# Nanobody substitutions against a DUF465 domain-containing protein

Target, DUF465 domain-containing protein: MTETEDNVETETFRRLERLRELRIEHRDLDDVIHRLQMDLYINEVQLRRLKKRKLLLKDQISRLESELIPDLNA

Starting nanobody, numbered sequentially along the chain: QVQLQESGGGLVQAGSSLRLACAATGSISRIISSGWYRQAPGKQRGMVAIIVGKYITHYADSVKGRFTISRDNAKNTVYLQMNSLKPEDTATYYCHAAIRLRVSGGRSPDHYWGQGTQVTVSS

A model of the two together, with the target as the first chain:
């Protein structure tokens, strides 16, 4: 069984790696949405669905950021 | 520069499956996104499926549940598995990719299109 301090450090590393991956995915999706808006190869309904997916990704990023920065409401 | 080469098209009967592949070659740092688009005679090119990063996929309503986009990053190749093909799927299928070049140094990807592969579905 790992010590509590080692568990926290391991979990923090996994969360930081996940956060980096999510930020890259969010930036990449933003680039795709921008291009699709200009190229008109996608209809408005499909574009809106991609924008909703981008919002979900931003929510995941915000949640993970909150988990990595202690709440200051004490 | 980057070149995209599609393969896997052909003539099949309705209900059949095909797998399209699009291999990217050249000075590639990272593939940002890939996608498949199709154009039937007399129609505009339209999105069929896109994949962004590792896991984000999106499909046109007309193919959802029947087509699957995937990528193999080791081979710089994107695939479109097309099941339960219908005559209305008949079109030229084009591969698209947004790719960051190894030597660009910039953050904006360049956009590339393949030459197209014909898929014909007979009833």
């Amino acid at each position: 069984m790992t010590e509590t301090e080692d568990n926290v450090e391991t979990e923090t590393f996994r969360r930081l790696e996940r956060l980096r991956e999510l930020r890259i995915e969010h930036r990449d999706l933003d680039d795709v949405i921008h291009r699709l808006q200009m190229d008109l190869y996608i209809n408005e309904v499909q574009l809106r669905r991609l924008k909703k997916r981008k919002l979900l990704l931003k929510d995941q990023i915000s949640r993970l950021e909150s988990e990595l920065i202690p709440d200051l409401n004490a | 520069q980057v070149q995209l080469q599609e393969s896997g098209g052909g003539l099949v009967q309705a209900g059949s499956s095909l797998r399209l592949a699009c291999a990217a070659t050249g000075s590639i740092s990272r593939i940002i996104s890939s996608g498949w688009y199709r154009q039937a005679p007399g129609k505009q090119r339209g999105m069929v499926a896109i994949i962004v990063g590792k896991y984000i996929t999106h499909y046109a309503d007309s193919v959802k549940g029947r087509f699957t986009i995937s990528r193999d990053n080791a081979k710089n190749t994107v695939y479109l598995q097309m099941n339960s093909l219908k005559p209305e799927d008949t079109a030229t299928y084009y591969c698209h990719a947004a790719i960051r070049l190894r030597v660009s140094g910039g953050r904006s990807p360049d956009h590339y299109w393949g030459q197209g592969t014909q898929v014909t579905v007979s009833s």

All structures and binding outcomes here are computed predictions, and none comes from a laboratory measurement.

## Step 1: V52M

Problem: What does a longer hydrophobic side chain, V52M, do in the binder's CDR2?

Solution: It ranks far worse than the start, which remains the current lead. Binder Val52 rests against target Asp28, Leu29 and Val32, whereas the variant cannot be placed reliably. Methionine may be too long for this spot.

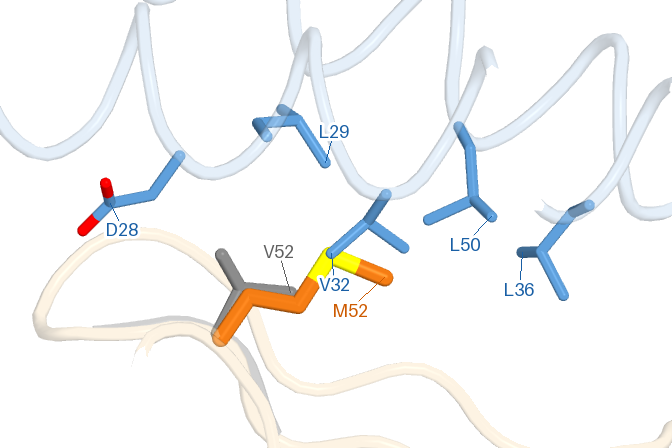
V52M overlaid on the earlier pose near target Asp28, Leu29 and Val32, with the old side chain gray, the new one orange and target residues blue. Dashes in these pictures mark polar contacts in a single prediction; the text counts only contacts that most of the models share.

## Step 2: R30K, S33D, Y59F, H111E

Problem: How do R30K and S33D in CDR1 fare with Y59F in CDR2 and H111E in CDR3?

Solution: The predicted effect is strongly negative, so none is kept. Binder Arg30 forms a salt bridge with target Asp28, and binder His111 lies against target Arg35; the other replaced residues only graze the target. With no dependable model of the variant, the cause is unresolved.

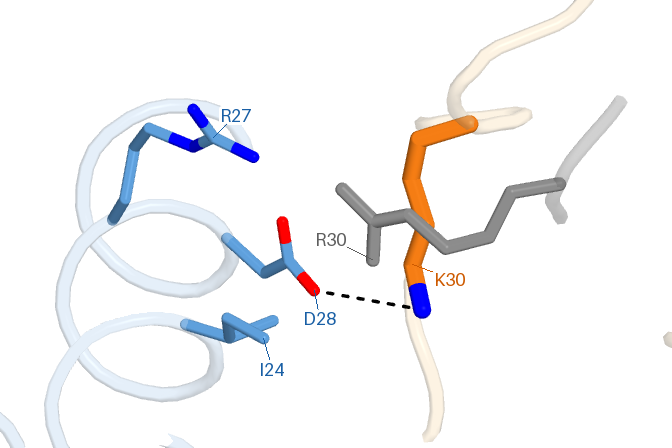
R30K beside target Ile24, Arg27 and Asp28.

## Step 3: G53S

Problem: What follows when G53S adds a small polar side chain to CDR2?

Solution: The variant outperforms the start in silico and becomes the current lead. Binder Gly53 hardly reaches target Asp28, but serine hydrogen-bonds to it and sits against both it and target Glu25. A hydroxyl donor probably suits this acidic patch.

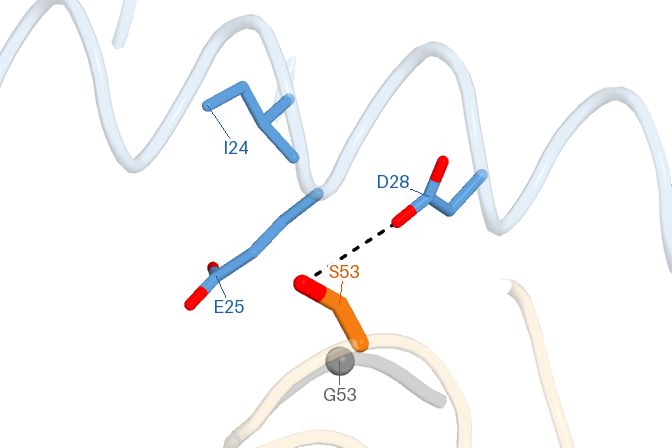
G53S beside target Ile24, Glu25 and Asp28.

## Step 4: I56K

Problem: Does a positive charge in CDR2, through I56K, help or hurt?

Solution: It is expected to hurt greatly and is dropped. Binder Ile56 leans on target Leu29 and Arg53. The variant's placement is uncertain, but lysine plausibly sacrifices hydrophobic packing while bringing like charge toward that arginine.

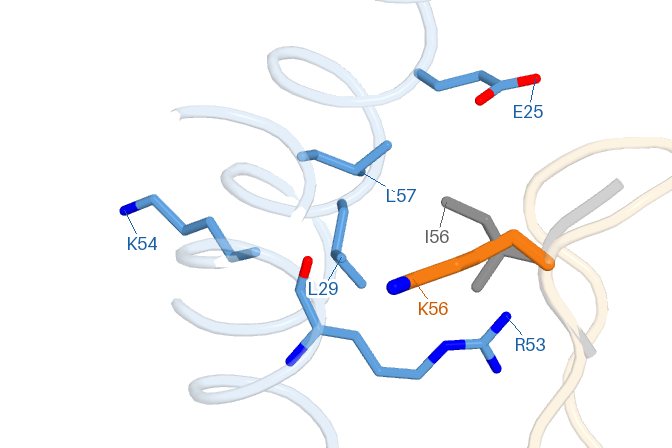
I56K overlaid on the earlier pose near target Glu25, Leu29 and Arg53.

## Step 5: I32K, S33G, I50V, Y55D

Problem: What comes of combining I32K and S33G in CDR1 with I50V and Y55D in CDR2?

Solution: The set ranks worse, and the current lead stands. Binder Lys32 gains salt bridges to target Asp28 and Asp31. However, shortening binder Ile50 removes its packing against target Leu50, and the hydrogen bond from binder Ser53 moves from target Asp28 to Glu25. Binder positions 33 and 55 stay marginal. New salt bridges evidently do not guarantee a better design.

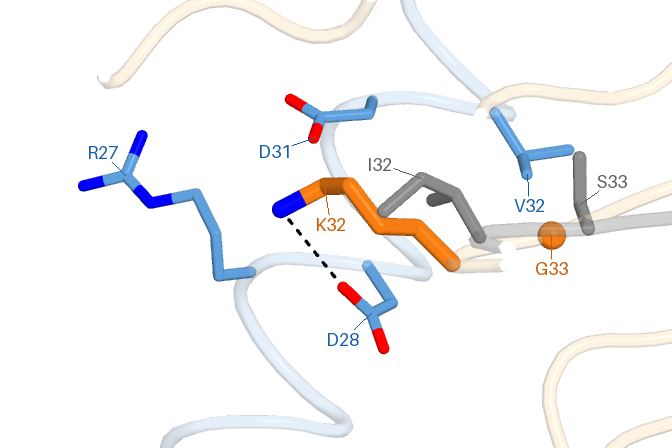
I32K and S33G beside target Asp28, Asp31 and Val32.

## Step 6: V52E, S53F, Y55N, T57I

Problem: How does CDR2 respond to V52E, S53F, Y55N and T57I together?

Solution: They are computed to be highly unfavorable and are discarded. No trustworthy pose emerges. Glutamate at binder position 52 could repel target Asp28, and phenylalanine cannot supply the hydrogen bond of binder Ser53, though neither effect is isolated.

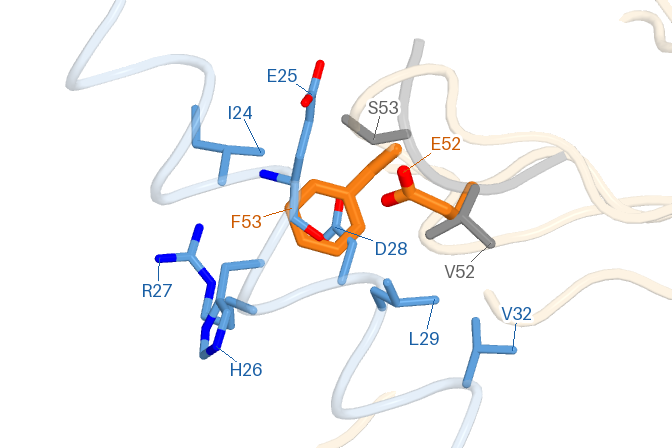
S53F and V52E overlaid on the earlier pose near target Glu25, Asp28 and Leu29.

## Step 7: I50V

Problem: What does I50V in CDR2 do by itself?

Solution: It underperforms badly in silico and is not kept. Binder Ile50 reaches target Leu50, and trimming one carbon leaves the complex without a convincing arrangement, so hydrophobic reach seems important here. The milder setback in step 5 suggests that the accompanying substitutions partly compensate.

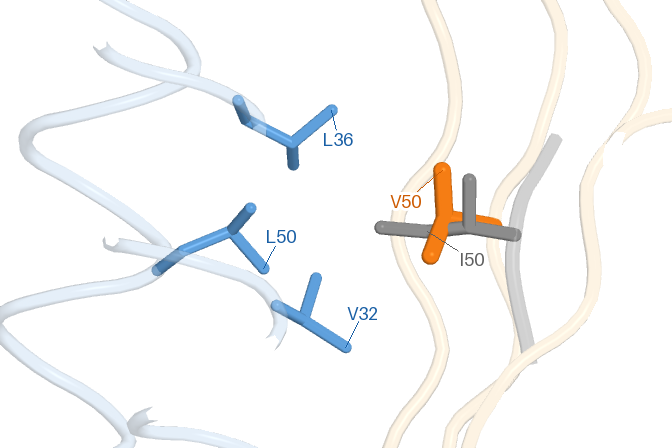
I50V beside target Val32, Leu36 and Leu50.

## Step 8: S53G, Y55R, I56L, T57I

Problem: Where does a CDR2 carrying S53G, Y55R, I56L and T57I rank?

Solution: It ranks far worse, leaving the current lead in place. Returning binder position 53 to glycine removes its contacts with target Glu25 and Asp28, while binder Arg55 approaches the like-charged target Arg18. Either could contribute. Binder Leu56 preserves the earlier packing, and binder Ile57 keeps the backbone hydrogen bond to target Arg53.

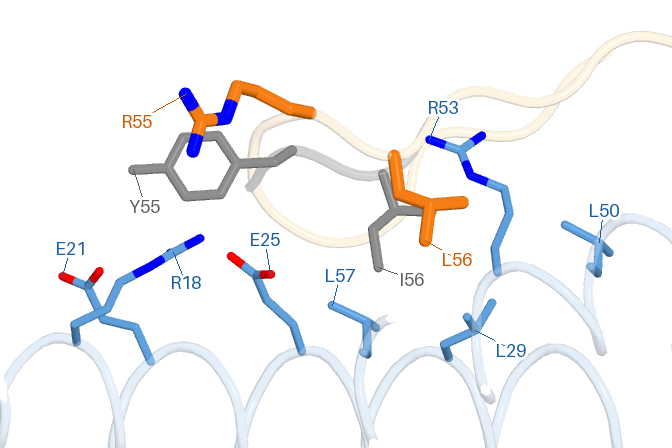
I56L and Y55R beside target Arg18, Leu29 and Arg53.

## Step 9: R30S, I32A, T57Q, R100Y

Problem: What is the joint effect of R30S and I32A in CDR1, T57Q in CDR2 and R100Y in CDR3?

Solution: The predicted effect is positive, and all four join G53S in the current lead. Binder Arg100 has no stable contact beforehand, whereas tyrosine lies against target Arg27 and hydrogen-bonds to it. R30S removes a positive charge near that same arginine, at the cost of the salt bridge to target Asp28. Binder Ala32 still meets Asp28, while binder position 57 loses its backbone bond to target Arg53.

Nearby, binder Ile50 shifts from target Leu50 to Val32, and binder Ser53 bonds to target Glu25 instead of Asp28. A better chemical match around target Arg27 may explain the gain, but no single substitution can be credited.

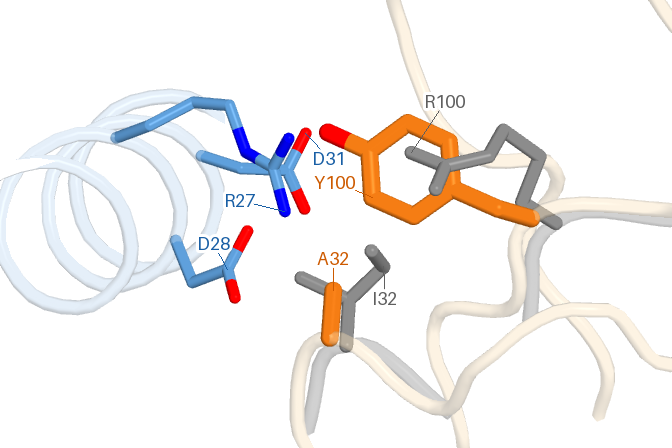
R100Y and I32A beside target Arg27, Asp28 and Asp31.

## Step 10: H58D

Problem: What happens when H58D places an acid in CDR2?

Solution: The predicted effect is about neutral, so histidine stays. Binder His58 hydrogen-bonds to target Gln46 and rests on target Arg49 and Leu50. Aspartate keeps the leucine contact and trades the hydrogen bond for a salt bridge with Arg49. Binder Tyr37 and Met47 lose contacts with target Tyr41 while other contacts form, so gains and losses may cancel.

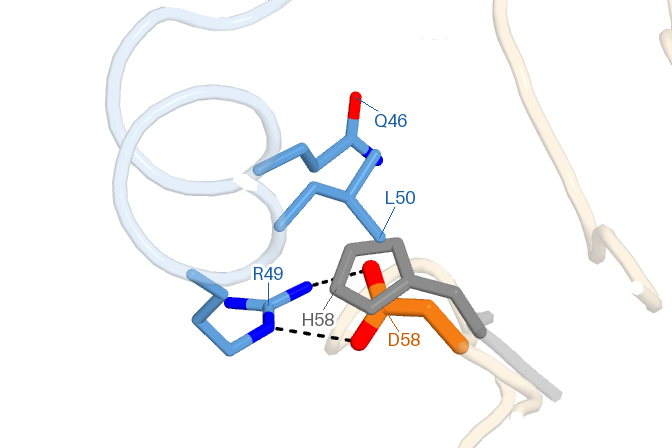
H58D beside target Gln46, Arg49 and Leu50.

## Step 11: Y100L

Problem: How does the aromatic-to-aliphatic substitution Y100L fare in CDR3?

Solution: It is expected to hurt severely, and tyrosine is retained. Leucine has neither the ring nor the hydroxyl that binder Tyr100 offers target Arg27. That loss is a likely cause, although the variant gives no reliable structure to inspect.

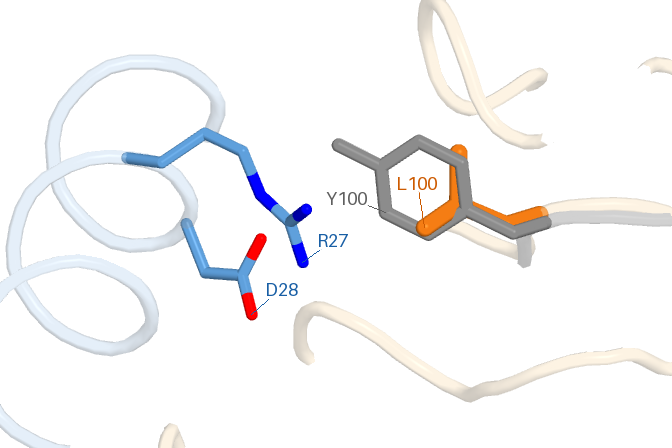
Y100L overlaid on the earlier pose near target Arg27 and Asp28.

## Step 12: S33D, H58L, Y59S, Y100F

Problem: What results from S33D in CDR1, H58L and Y59S in CDR2, and Y100F in CDR3?

Solution: The combination is computed to be very unfavorable and is set aside. Binder Asp33 gains a salt bridge to target Arg35, and binder Ser59 a backbone hydrogen bond to target Gln46. Binder Leu58 and Phe100 still pack but lose the hydrogen bonds to target Gln46 and Arg27, respectively. Contacts from binder Tyr37 and Met47 to target Tyr41 also disappear. Together, these losses may outweigh the gains.

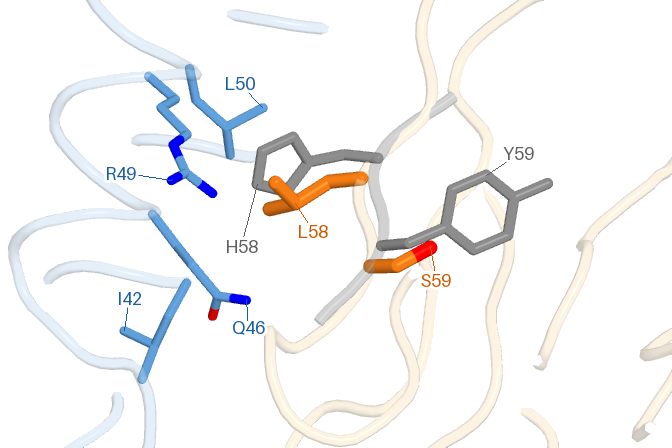
H58L and Y59S beside target Gln46, Arg49 and Leu50.

## Step 13: I56Y, Y59D, H96N, Y100F

Problem: Do I56Y and Y59D in CDR2, with H96N and Y100F in CDR3, help or hurt?

Solution: They underperform by a wide margin in silico and are dropped. The set alters binder Ile56, which sits against target Glu25, Arg53 and Leu57, along with binder His96 and Tyr100, which hydrogen-bond to target Arg35 and Arg27, respectively. The new pose is too uncertain to show which change matters.

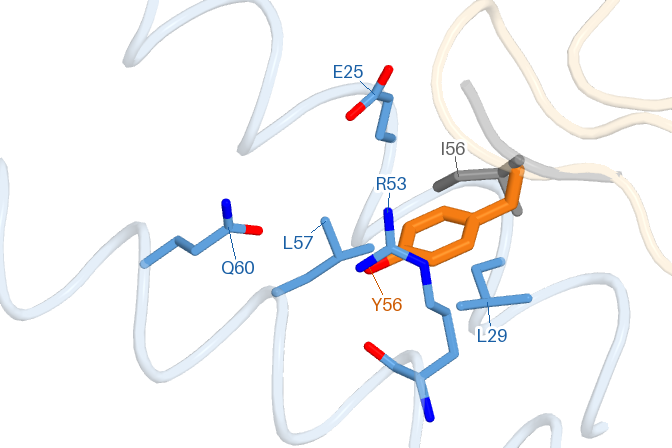
I56Y overlaid on the earlier pose near target Glu25, Arg53 and Leu57.

## Step 14: V52I, S53F, P109S, H111V

Problem: How do V52I and S53F in CDR2 combine with P109S and H111V in CDR3?

Solution: The variant ranks far worse, so nothing carries forward. In the current lead, binder Ser53 hydrogen-bonds to target Glu25, and binder His111 to target Asp31, which binder Pro109 also touches. Losing those bonds or crowding CDR2 could be responsible, but no credible pose is available to check.

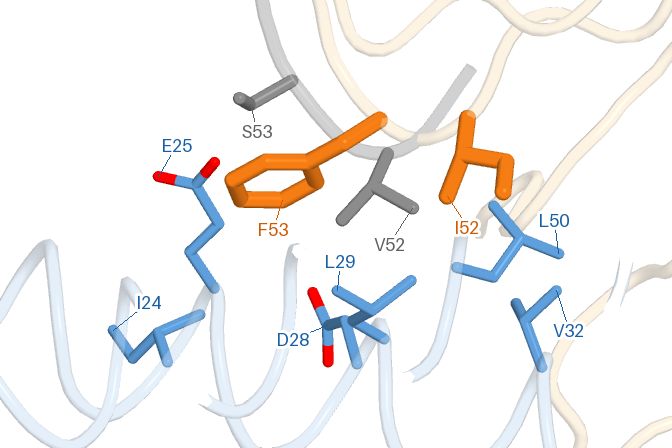
V52I and S53F beside target Glu25, Asp28 and Leu29.

## Step 15: A98I

Problem: What does the added hydrophobic bulk of A98I do in CDR3?

Solution: Its predicted effect is negative, and alanine stays. Binder Ala98 only brushes target Asp31, while isoleucine reaches target Val32, Arg35 and Leu36. Yet binder Tyr37 loses its hydrogen bond to target Arg35 and its contact with Leu36, and binder Ile50 comes away from target Val32. The larger side chain appears to displace useful neighbors.

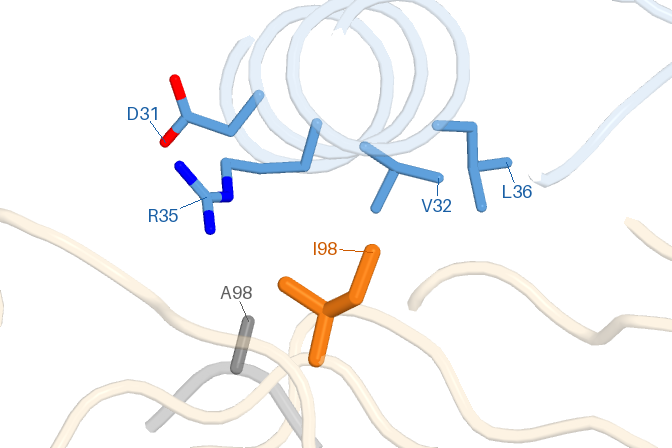
A98I beside target Asp31, Val32, Arg35 and Leu36.

## Step 16: S53N, I56E, Y59F, P109A

Problem: What is the effect of S53N, I56E and Y59F in CDR2 plus P109A in CDR3?

Solution: The set is computed to be strongly unfavorable and is not adopted. Binder Ile56 lies against target Glu25 and Leu57, so glutamate could introduce repulsion and weaken packing. The contacts of binder Ser53 and Pro109 are also at risk. Without a reliable placement, these remain possibilities.

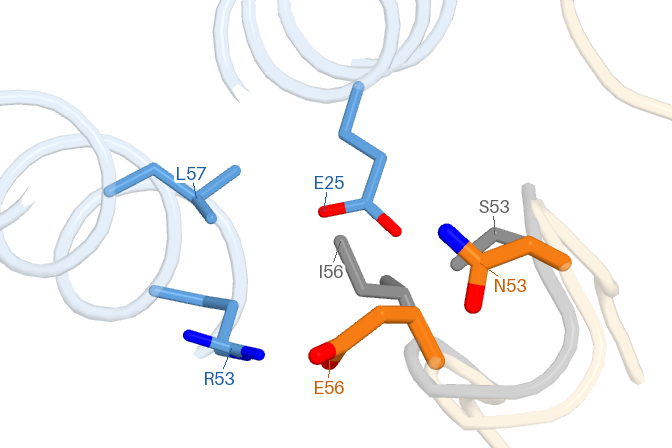
I56E and S53N overlaid on the earlier pose near target Glu25, Arg53 and Leu57.

## The resulting design: R30S, I32A, G53S, T57Q, R100Y

The best design comes from step 9. It ranks far better than the start, and its interface is predicted with moderate confidence.

Final sequence: QVQLQESGGGLVQAGSSLRLACAATGSISSIASSGWYRQAPGKQRGMVAIIVSKYIQHYADSVKGRFTISRDNAKNTVYLQMNSLKPEDTATYYCHAAIYLRVSGGRSPDHYWGQGTQVTVSS

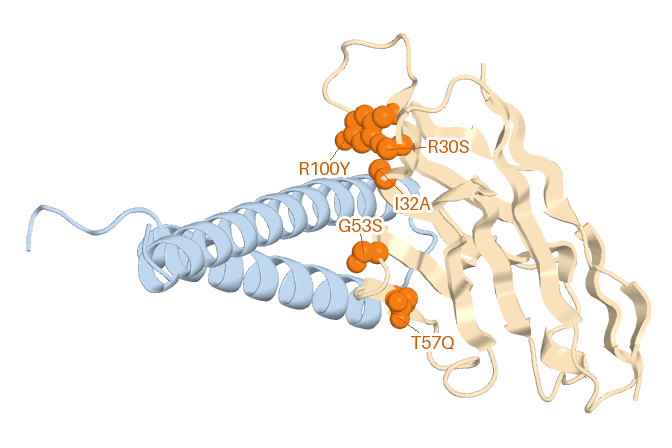
The whole final complex, with the target pale blue, the binder pale orange and side chains that differ from the start as orange spheres.

Against the target's helices, the predictions favor branched hydrophobic side chains in CDR2: binder Ile50 on target Val32 and Leu36, binder Val52 on target Asp28 and Leu29, and binder Ile56 on target Glu25, Arg53 and Leu57. They also favor a small hydrogen-bond donor at binder position 53, beside target Glu25, and tyrosine at binder position 100, facing target Arg27.

Binder His96 and His111 engage target Arg35, while binder His58 and Asp61 meet target Gln46 and Arg49; aspartate serves about equally at position 58. Framework Tyr37, Arg45, Met47 and Trp113 surround the target's loop residue Tyr41, although no substitution tests them.

The predictions argue against shortening binder Ile50, or placing methionine at 52, lysine at 56 or leucine at 100. They also disfavor added bulk at binder position 98, where new packing comes at the expense of existing contacts.